User: The target is the archaeal large ribosomal subunit protein uL29.

Target sequence: MAIIRKSELKVIKVEEASNKLVELKKELMKYNAQIAIGTVPENAGKIREIKKTIARLNNKIMEAEKKR

Starting antibody Fv, numbered sequentially along each chain: VH: EVQLVESGGGLVQPGGSLRLSCSASGFFFYITEMHWVRQVPGKGLVWISFTNQDGSDKAYADSVRGRFIISRDNAKNTLYLEMNNLRGEDTAVYYCARGWFYLDDWGQGTLVTVSS VL: DIQLTQSPDSLAVSLGERATINCKSSQSLSLGLGAPDDLNWYQQRPGQPPRLLIHWASTRASGVPDRFSGSGFGTDFTLTITSLQAEDVAIYYCQQTNNYPWTFGQGTKLEIK

Predicted complex (target, then binder):
């Protein structure tokens, strides 16, 4: 169910992380649109996994910023 | 440390134009989504615009759409807000802020006063 | 547009006591079971820019003391400040990032009694 493997996350560069964040934001906006028209998303587990992945990518970017 | 510094505010007559700048340092500006938020003195916060990391995607609040243009220059680590056809209701402190999902760093703001 | 209404508009609380600020959304911010809602909290001290306190309903931002906590889901959210200190005098704003345009609550002014 993981959107990004832990091994991939470990070596991801900030540019790749940023691009993935944009992709995940667009996917979340699709779910937001479903909710806004009264449709219940059938894949709540994926929504949770997307937000978990976003948090991990943000942490990687913050770590890289501190190392500069 | 993250720093965002706005400049370019001032007094302008209705119908006039101003260009705000936001100078960024202490983070990877070129990968970060950027926003403008304004605050009328003594009033609450109002989001007005965002741009994604390369400037290819943008959104605006209805109150400024067609009059304000957000842009960025990643080589100069600078965010811009071009404000045209200014009105009295545009009088506010303008903040730049960064973030994809929440605004985790903000500048000190620059005051724009639109008055005859 | 999603409207956020905070309550109360202002409150005065004694040092060391607990403050509770509510935020109500005009439509649900819930994305599903177990997913954190798109509701953030900011602090703005007098003469300063806003500062992120809480994102996604309940996650404290880096450097924010644990006396600040967020809770709630759907349309009803709460910011709680325990052991109130003098530096907590500020205006507090909730914000939704569920859809554009992003919107803020009207603010809640917190003062020391």
């Amino acid at each position: 169910m993981a959107i990004i493997r832990k091994s991939e996350l470990k070596v991801i560069k900030v540019e790749e992380a940023s691009n993935k964040l944009v992709e995940l934001k667009k996917e979340l906006m699709k779910y937001n649109a479903q909710i806004a028209i009264g449709t219940v998303p059938e894949n709540a587990g994926k929504i949770r996994e997307i937000k978990k992945t976003i948090a991990r990518l943000n942490n990687k970017i913050m770590e890289a910023e501190k190392k500069r | 440390e993250v720093q965002l510094v706005e400049s370019g505010g001032g007094l302008v007559q209705p119908g006039g134009s101003l260009r705000l700048s936001c100078s960024a340092s202490g983070f990877f500006f070129y990968i970060t989504e950027m926003h403008w938020v304004r605050q009328v003195p003594g009033k609450g916060l109002v989001w007005i615009s965002f741009t994604n990391q390369d400037g290819s995607d943008k959104a605006y609040a209805d109150s400024v759409r067609g009059r304000f243009i957000i842009s960025r220059d990643n080589a100069k680590n600078t965010l811009y807000l071009e404000m045209n056809n200014l009105r009295g209701e545009d009088t506010a402190v303008y903040y730049c802020a960064r973030g994809w999902f929440y605004l985790d760093d903000w500048g000190q703001g620059t005051l724009v006063t639109v008055s005859s | 547009d999603i409207q956020l209404t905070q309550s109360p508009d202002s409150l005065a609380v004694s040092l060391g006591e607990r403050a509770t600020i509510n935020c109500k959304s005009s439509q649900s911010l819930s994305l599903g079971l177990g997913a954190p809602d798109d509701l953030n909290w900011y602090q703005q001290r007098p003469g300063q820019p806003p500062r992120l306190l809480i994102h996604w309903a309940s996650t404290r931002a880096s450097g924010v003391p644990d006396r600040f906590s967020g809770s709630g889901f759907g349309t009803d959210f709460t910011l709680t400040i325990t052991s109130l200190q003098a530096e907590d005098v500020a205006i507090y704003y909730c914000q939704q990032t569920n859809n554009y345009p992003w919107t803020f609550g009207q603010g809640t002014k917190l003062e020391i009694k």

Expert: All structures and outcomes discussed here are computed predictions, not measurements.

User: With H: and L: marking the antibody's heavy and light chains, and target residues unprefixed, what does L:Y100F do?

Expert: It is predicted to weaken binding. In CDR-L3, L:Tyr100 hydrogen-bonds to Lys25 and rests against Met29. Phenylalanine keeps the ring but lacks the hydroxyl, and the mutant cannot be placed reliably, which suggests that the hydrogen bond matters. The starting design remains the reference for comparison.

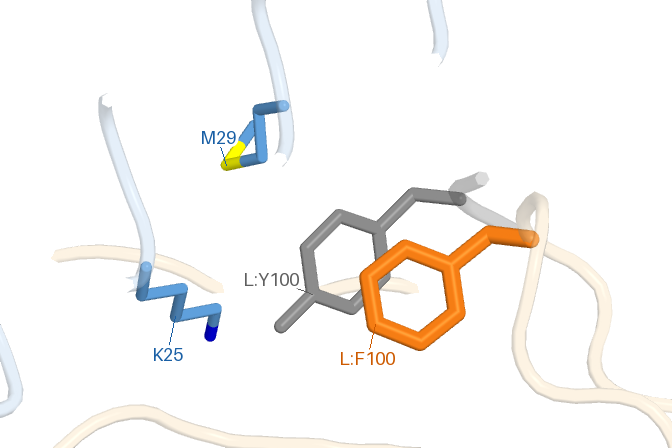
L:Y100F beside Lys25 and Met29, with the old side chain gray, the new one orange and target residues blue. Each close-up shows one of several predicted models, with close polar atoms joined by dashes; the text follows the consensus of the predictions, so the two can differ.

User: What about H:I31V + L:G34Q + L:N98L?

Expert: This mutant is expected to enhance affinity and becomes the reference. In CDR-H1, H:Val31 keeps isoleucine's contacts with Ser18 and Ile61 and adds Val14, though a backbone hydrogen bond to Ser18 disappears. In CDR-L1, L:Gln34 lies against Arg48, which glycine only grazes. L:Leu98 gives up asparagine's side-chain hydrogen bond to Asn32 but retains the backbone one. Better packing may outweigh the lost bonds, though no swap can be credited alone.

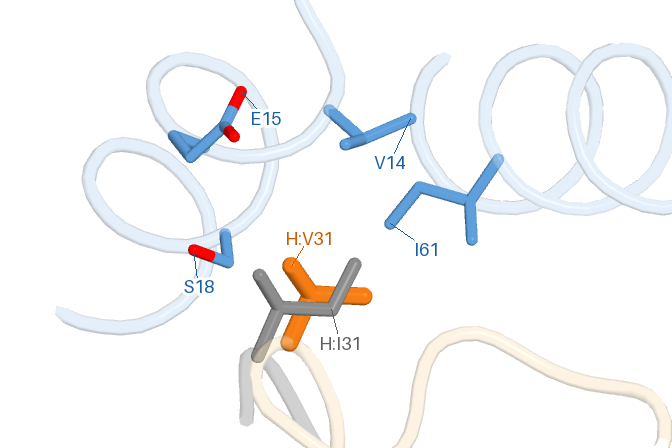
H:I31V with Val14, Glu15, Ser18 and Ile61.

User: How does H:V31I + L:S30M + L:L31W fare?

Expert: It is predicted to destabilize the complex and is dropped. H:Ile31 meets the same residues as valine, and L:Met30, like serine, only brushes Ile35. L:Trp31 extends leucine's contacts with Asn32, Ile35 and Ile47 to Leu28, Tyr31 and Lys51. The contacts do not explain the loss, but touching more of the target evidently guarantees nothing.

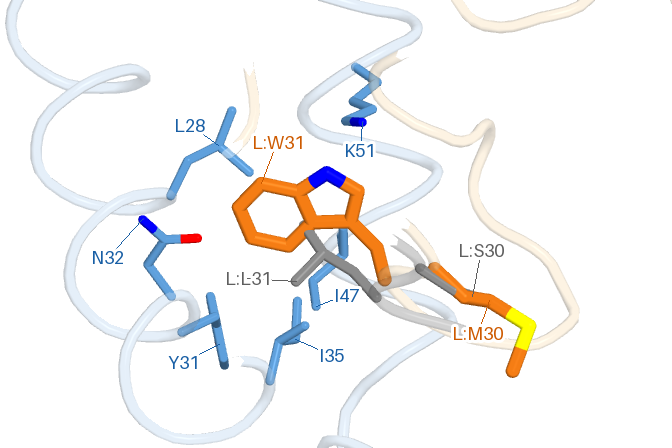
L:L31W and L:S30M with Leu28, Tyr31, Asn32, Ile35, Ile47 and Lys51.

User: And H:F28Y + H:R98L + L:L31F?

Expert: Binding is predicted to weaken sharply, so the reference stands. There, H:Phe28 nestles among Val14, Ala64, Glu65 and Arg68, H:Arg98 of CDR-H3 forms a salt bridge with Glu65, and L:Leu31 meets Asn32, Ile35 and Ile47. The swaps remove a charge and enlarge two side chains, but with no dependable structure for the mutant, their effects cannot be separated.

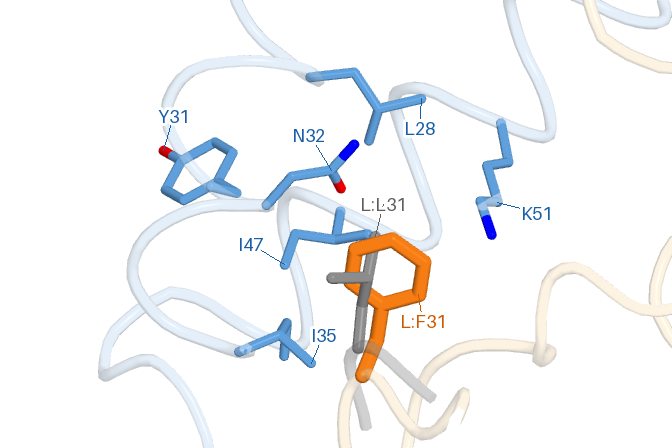
L:L31F with target residues including Asn32, Ile35 and Ile47.

User: What happens with H:R98P + H:F101I?

Expert: The pair is expected to reduce affinity greatly and is discarded. Proline cannot replace the salt bridge to Glu65 and may distort CDR-H3, while isoleucine lacks the flat ring that H:Phe101 lays against Lys25 and Ile54. Either could be responsible, and the new contacts are uncertain.

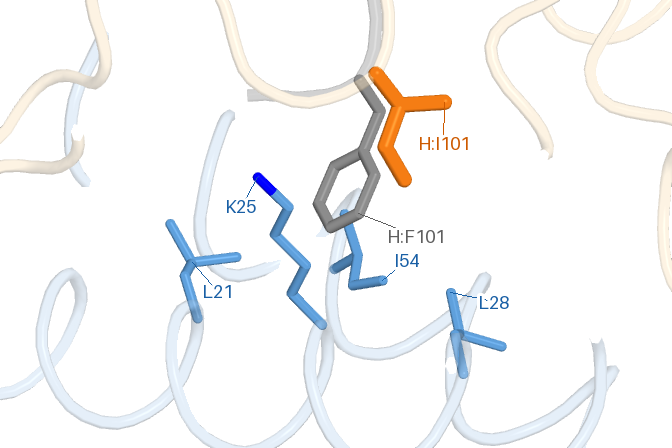
H:F101I laid onto the earlier design's pose, with Leu21, Lys25, Leu28 and Ile54.

User: What does H:F28N do alone?

Expert: It is predicted to destabilize the complex severely, leaving no trustworthy binding mode, and H:Phe28 stays. Small, polar asparagine probably cannot cover the nonpolar surface formed by Val14, Ala64 and the carbon stems of Glu65 and Arg68 as the ring does.

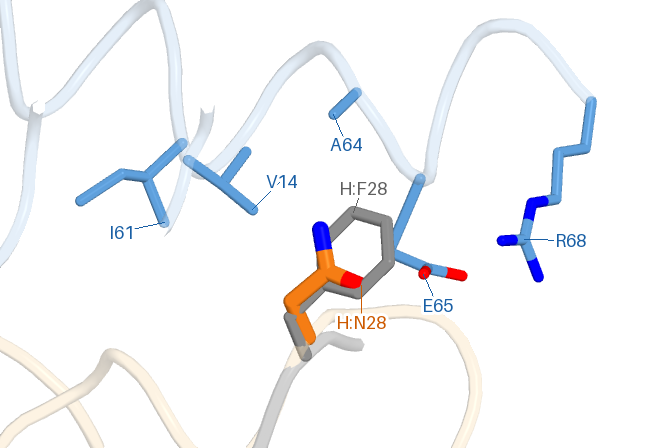
H:F28N with Val14, Ile61, Ala64, Glu65 and Arg68.

User: And H:Y102W?

Expert: This swap is predicted to strengthen binding substantially, making it the new reference. In CDR-H3, H:Tyr102 hydrogen-bonds to Asn58, whereas tryptophan hardly reaches that residue. Direct contacts therefore do not explain the gain. The larger ring might instead support the loop's shape.

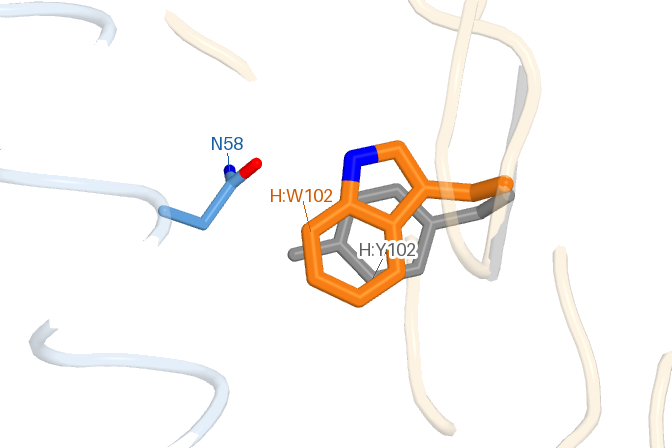
H:Y102W beside Asn58.

User: What comes of L:S30D + L:P36R + L:Y100D?

Expert: A large reduction in affinity is expected, and none of the swaps is kept. In the reference, L:Ser30 skims Ile35, L:Pro36 holds Lys51 through packing and a backbone hydrogen bond, and L:Tyr100 bonds to Lys25. The mutant's placement is unresolved. Putting a positive arginine near Lys51 and removing the tyrosine are both plausible costs.

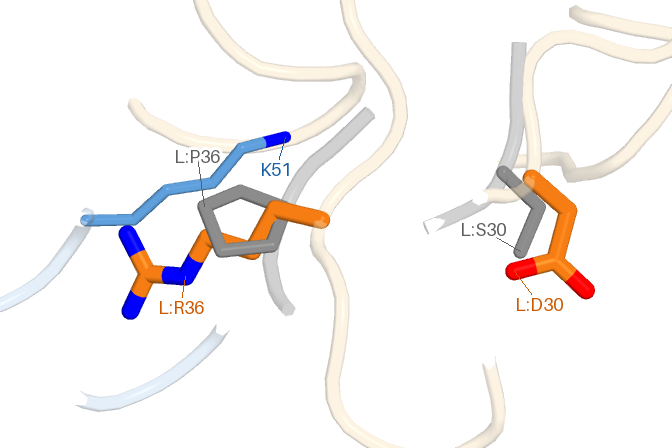
L:P36R and L:S30D with Lys51.

User: How about H:W100F?

Expert: It is predicted to weaken binding, so the reference is unchanged. H:Trp100 in CDR-H3 covers Ser18, Leu21 and Val22. The smaller phenylalanine loses Val22 but makes a backbone hydrogen bond to Lys25. Nearby, H:Val31 loses Ile61, while it and H:Gln53 gain hydrogen bonds to Ser18. In this setting, the new bonds seem not to repay the lost nonpolar contact.

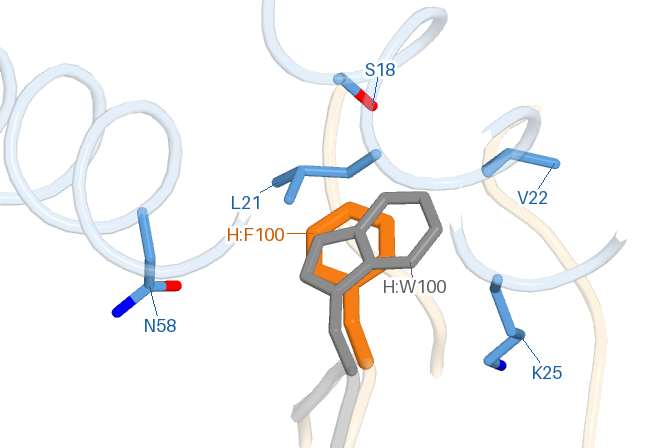
H:W100F with Ser18, Leu21, Val22, Lys25 and Asn58.

User: What is the effect of H:Y30H + L:N99V?

Expert: Together they are predicted to stabilize the complex, and both enter the reference. H:His30 preserves tyrosine's hydrogen bond and packing with Glu15. L:Val99 settles against Asn32, where asparagine makes only glancing contact with Asn32 and Ala36. Elsewhere, L:Leu98 gains Ala36 and H:Val31 gains Glu15, while L:Leu31 loses Ile47 and Lys51. A snugger CDR-L3 may help, but neither swap is isolated.

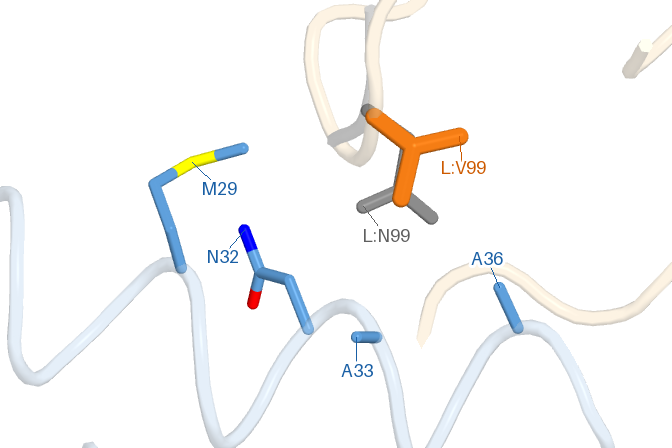
L:N99V with Met29, Asn32, Ala33 and Ala36.

User: And H:F28Y + L:V99L?

Expert: Predicted affinity is about the same, and the reference stays. H:Tyr28 reproduces phenylalanine's contacts, including a backbone hydrogen bond to Glu65. The longer L:Leu99 reaches Ala36 as well as Asn32, and CDR-L1 gains some packing, but L:Leu98 loses Ile35 and Ala36. These gains and losses may cancel.

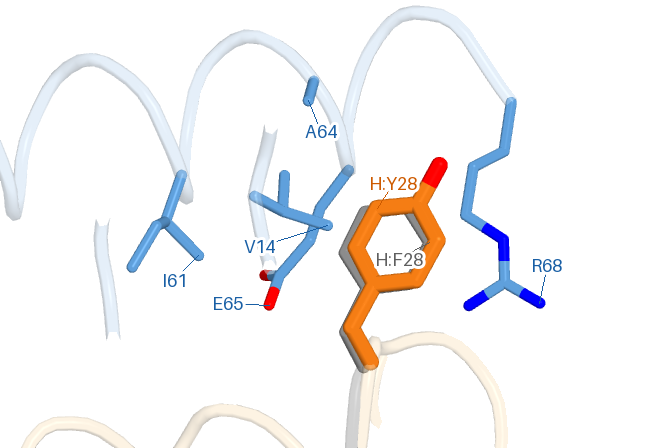
H:F28Y with Val14, Ile61, Ala64, Glu65 and Arg68.

User: What about H:F28Y + L:S62Y?

Expert: Binding is expected to be essentially unchanged, so neither is adopted. H:Tyr28 again matches phenylalanine. In CDR-L2, L:Ser62 has no lasting contact, and tyrosine merely grazes Lys66. Either ring seems acceptable at H:28, which points suspicion at the other swaps in H:F28Y + H:R98L + L:L31F.

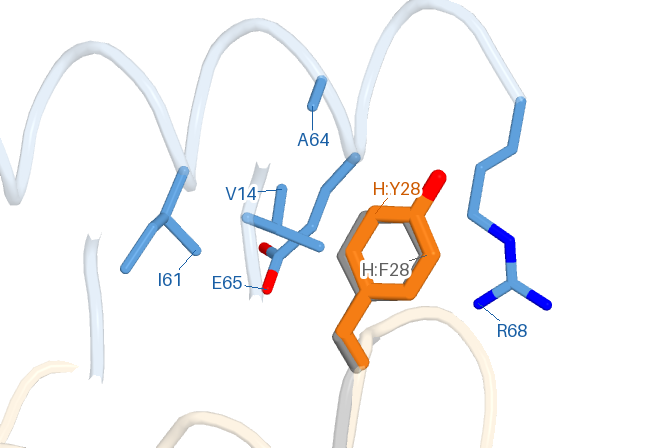
H:F28Y amid Val14, Ile61, Ala64, Glu65 and Arg68.

User: How does H:R98H fare?

Expert: The complex is predicted to be about as stable as before, and arginine stays. Histidine loses the salt bridge to Glu65 and finds no steady partner, while H:Phe27 loses Glu65 and H:Val31 loses Glu15. The bridge appears dispensable here, so its removal alone may not explain the earlier mutants with leucine or proline at this position.

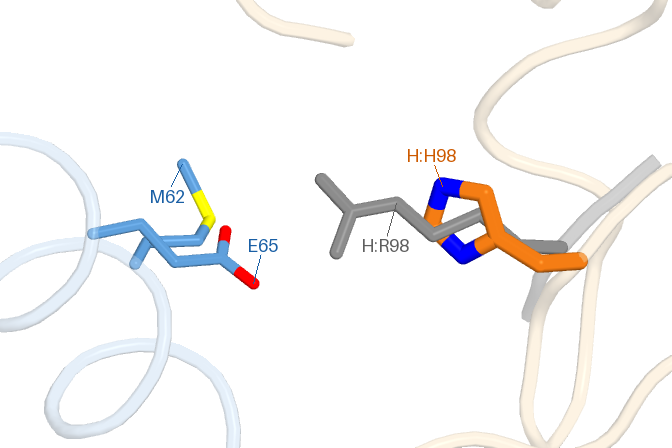
H:R98H with Met62 and Glu65.

User: What does L:D38G do?

Expert: It leaves expected affinity roughly level and is not carried forward. Glycine removes the salt bridge from L:Asp38 in CDR-L1 to Lys51. Meanwhile, CDR-H3 gains contacts with Lys25, Met29 and Asn58, and the heavy chain sheds some with Glu15 and Ser18. That adjustment may compensate, or the bridge may be worth little because water competes for both charges.

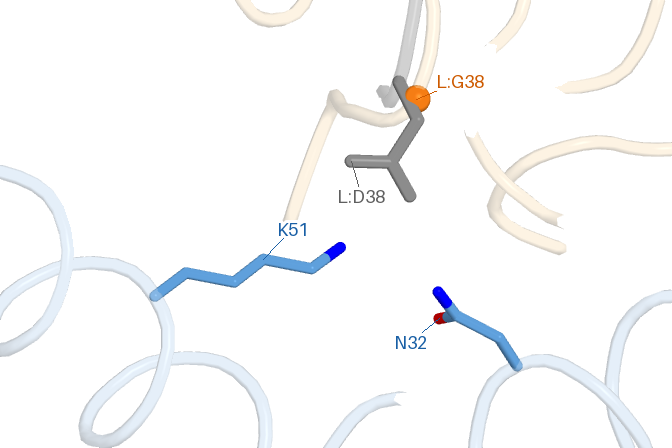
L:D38G with Asn32 and Lys51.

User: And H:V31A + H:F101K?

Expert: This mutant is predicted to weaken binding greatly and is set aside. H:Val31 touches Val14, Glu15, Ser18 and Ile61, whereas alanine scarcely reaches Ser18. H:Phe101 lies against Lys25, Leu28 and Ile54, whereas lysine only skims Leu28, Met29 and Asn32. Both swaps remove nonpolar packing, and Lys25 may repel the new charge, though their shares of the loss are unknown.

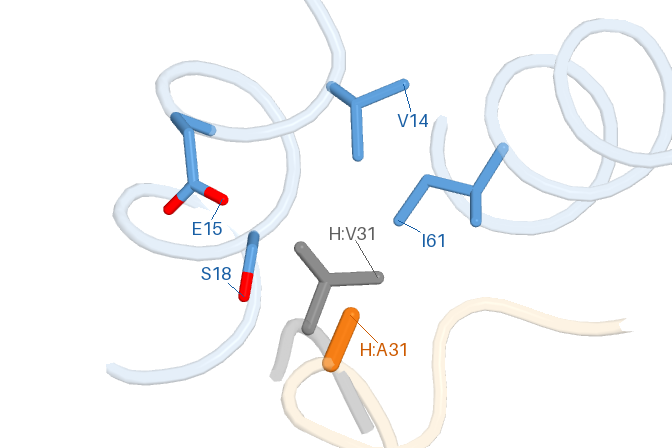
H:V31A with Val14, Glu15, Ser18 and Ile61.

User: What happens with H:T32R + H:W100F + L:T97S?

Expert: The combination is expected to enhance affinity and becomes the reference. H:Thr32 in CDR-H1 has no steady contact, but the longer, positive arginine forms a salt bridge with Glu65, which H:Arg98 relinquishes. H:Phe100 keeps Leu21 and exchanges tryptophan's Ser18 and Val22 for Lys25 and Ile54, while H:Phe101 gains Met29. L:Ser97, like threonine, only brushes Asn32. Since H:W100F alone is unfavorable in an earlier reference, its effect may depend on its neighbors or be outweighed here.

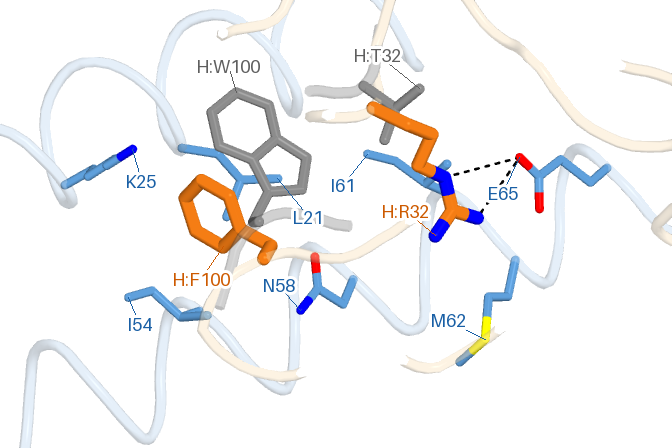
H:W100F and H:T32R with target residues including Leu21, Lys25, Ile54 and Glu65.

User: How about H:F28N + L:D38G + L:Y100L?

Expert: It is predicted to destabilize the complex markedly, so the reference holds. H:Asn28 stays on Glu65 and hydrogen-bonds to Arg68 but loses Val14 and Ala64. L:Gly38 drops the bridge to Lys51, L:Leu100 loses tyrosine's hold on Lys25 and Met29, and the antibody shifts on the target. The earlier single swaps suggest that replacing the two aromatic residues costs more than losing the bridge.

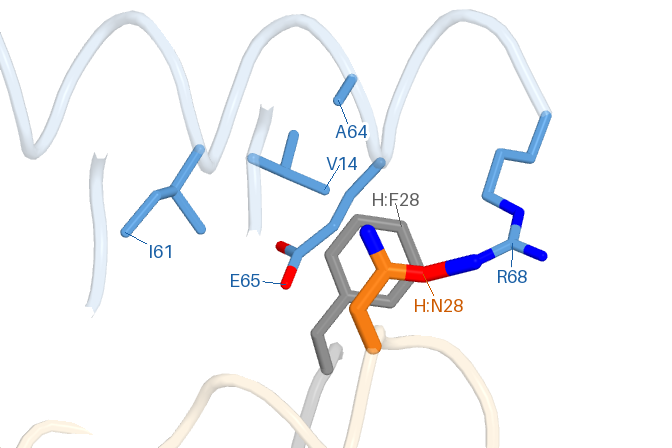
H:F28N among Val14, Ile61, Ala64, Glu65 and Arg68.

User: And L:S97L + L:L98I?

Expert: These swaps are expected to reduce affinity and are not kept. L:Leu97 engages Asn32 no more than serine does. L:Ile98 retains Ile35 and the packing and backbone bond with Asn32, but loses Ala36. L:Val99 also loses Asn32, and H:Phe101 loses Met29. Extra bulk at L:97 or branching near the backbone at L:98 may unsettle CDR-L3.

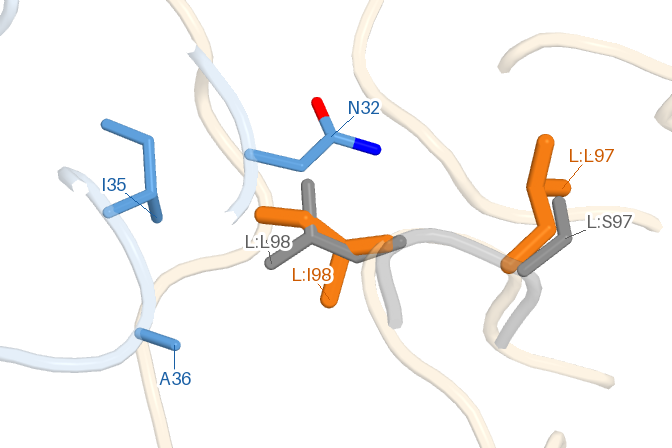
L:L98I and L:S97L with Asn32, Ile35 and Ala36.

User: Which design is best overall, and what does this target want from a binder?

Expert: The best carries H:Y30H + H:I31V + H:T32R + H:W100F + H:Y102W + L:G34Q + L:T97S + L:N98L + L:N99V. It is predicted to bind far more strongly than the starting design, with a confidently modelled interface.

Final sequence: VH: EVQLVESGGGLVQPGGSLRLSCSASGFFFHVREMHWVRQVPGKGLVWISFTNQDGSDKAYADSVRGRFIISRDNAKNTLYLEMNNLRGEDTAVYYCARGFFWLDDWGQGTLVTVSS VL: DIQLTQSPDSLAVSLGERATINCKSSQSLSLGLQAPDDLNWYQQRPGQPPRLLIHWASTRASGVPDRFSGSGFGTDFTLTITSLQAEDVAIYYCQQSLVYPWTFGQGTKLEIK

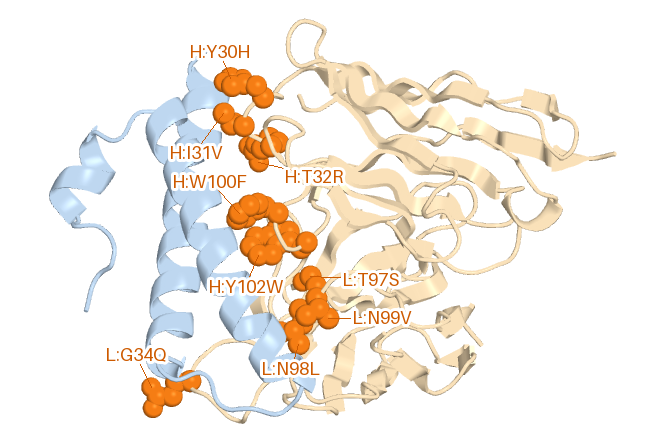
The whole final complex, with the target pale blue, the binder pale orange and side chains that differ from the start as orange spheres.

The predictions favor nonpolar coverage of the target's helices, supported by well-placed polar groups. In the heavy chain, that means phenylalanine or tyrosine at H:28 against Val14 and Ala64, valine at H:31 against Ser18 and Ile61, and aromatic rings at H:100 and H:101 across Leu21, Lys25, Leu28, Met29 and Ile54. Tryptophan at H:102 gives the clearest predicted gain despite little direct contact.

In the light chain, the predictions favor tyrosine at L:100, whose hydroxyl joins H:Glu33 in engaging Lys25. Leucine at L:98 and valine or leucine at L:99 suit the patch around Asn32 and Ala36, glutamine at L:34 meets Arg48, and the heavy chain's H:Arg32 pairs with Glu65, although the evidence for all of these comes from combined swaps.

The salt bridges from H:Arg98 and L:Asp38 each appear dispensable. The predictions argue against a small polar residue at H:28 and against removing the hydroxyl at L:100. Less conclusively, they also disfavor shrinking H:Val31, replacing the ring of H:Phe101 and putting a bulky aromatic at L:31.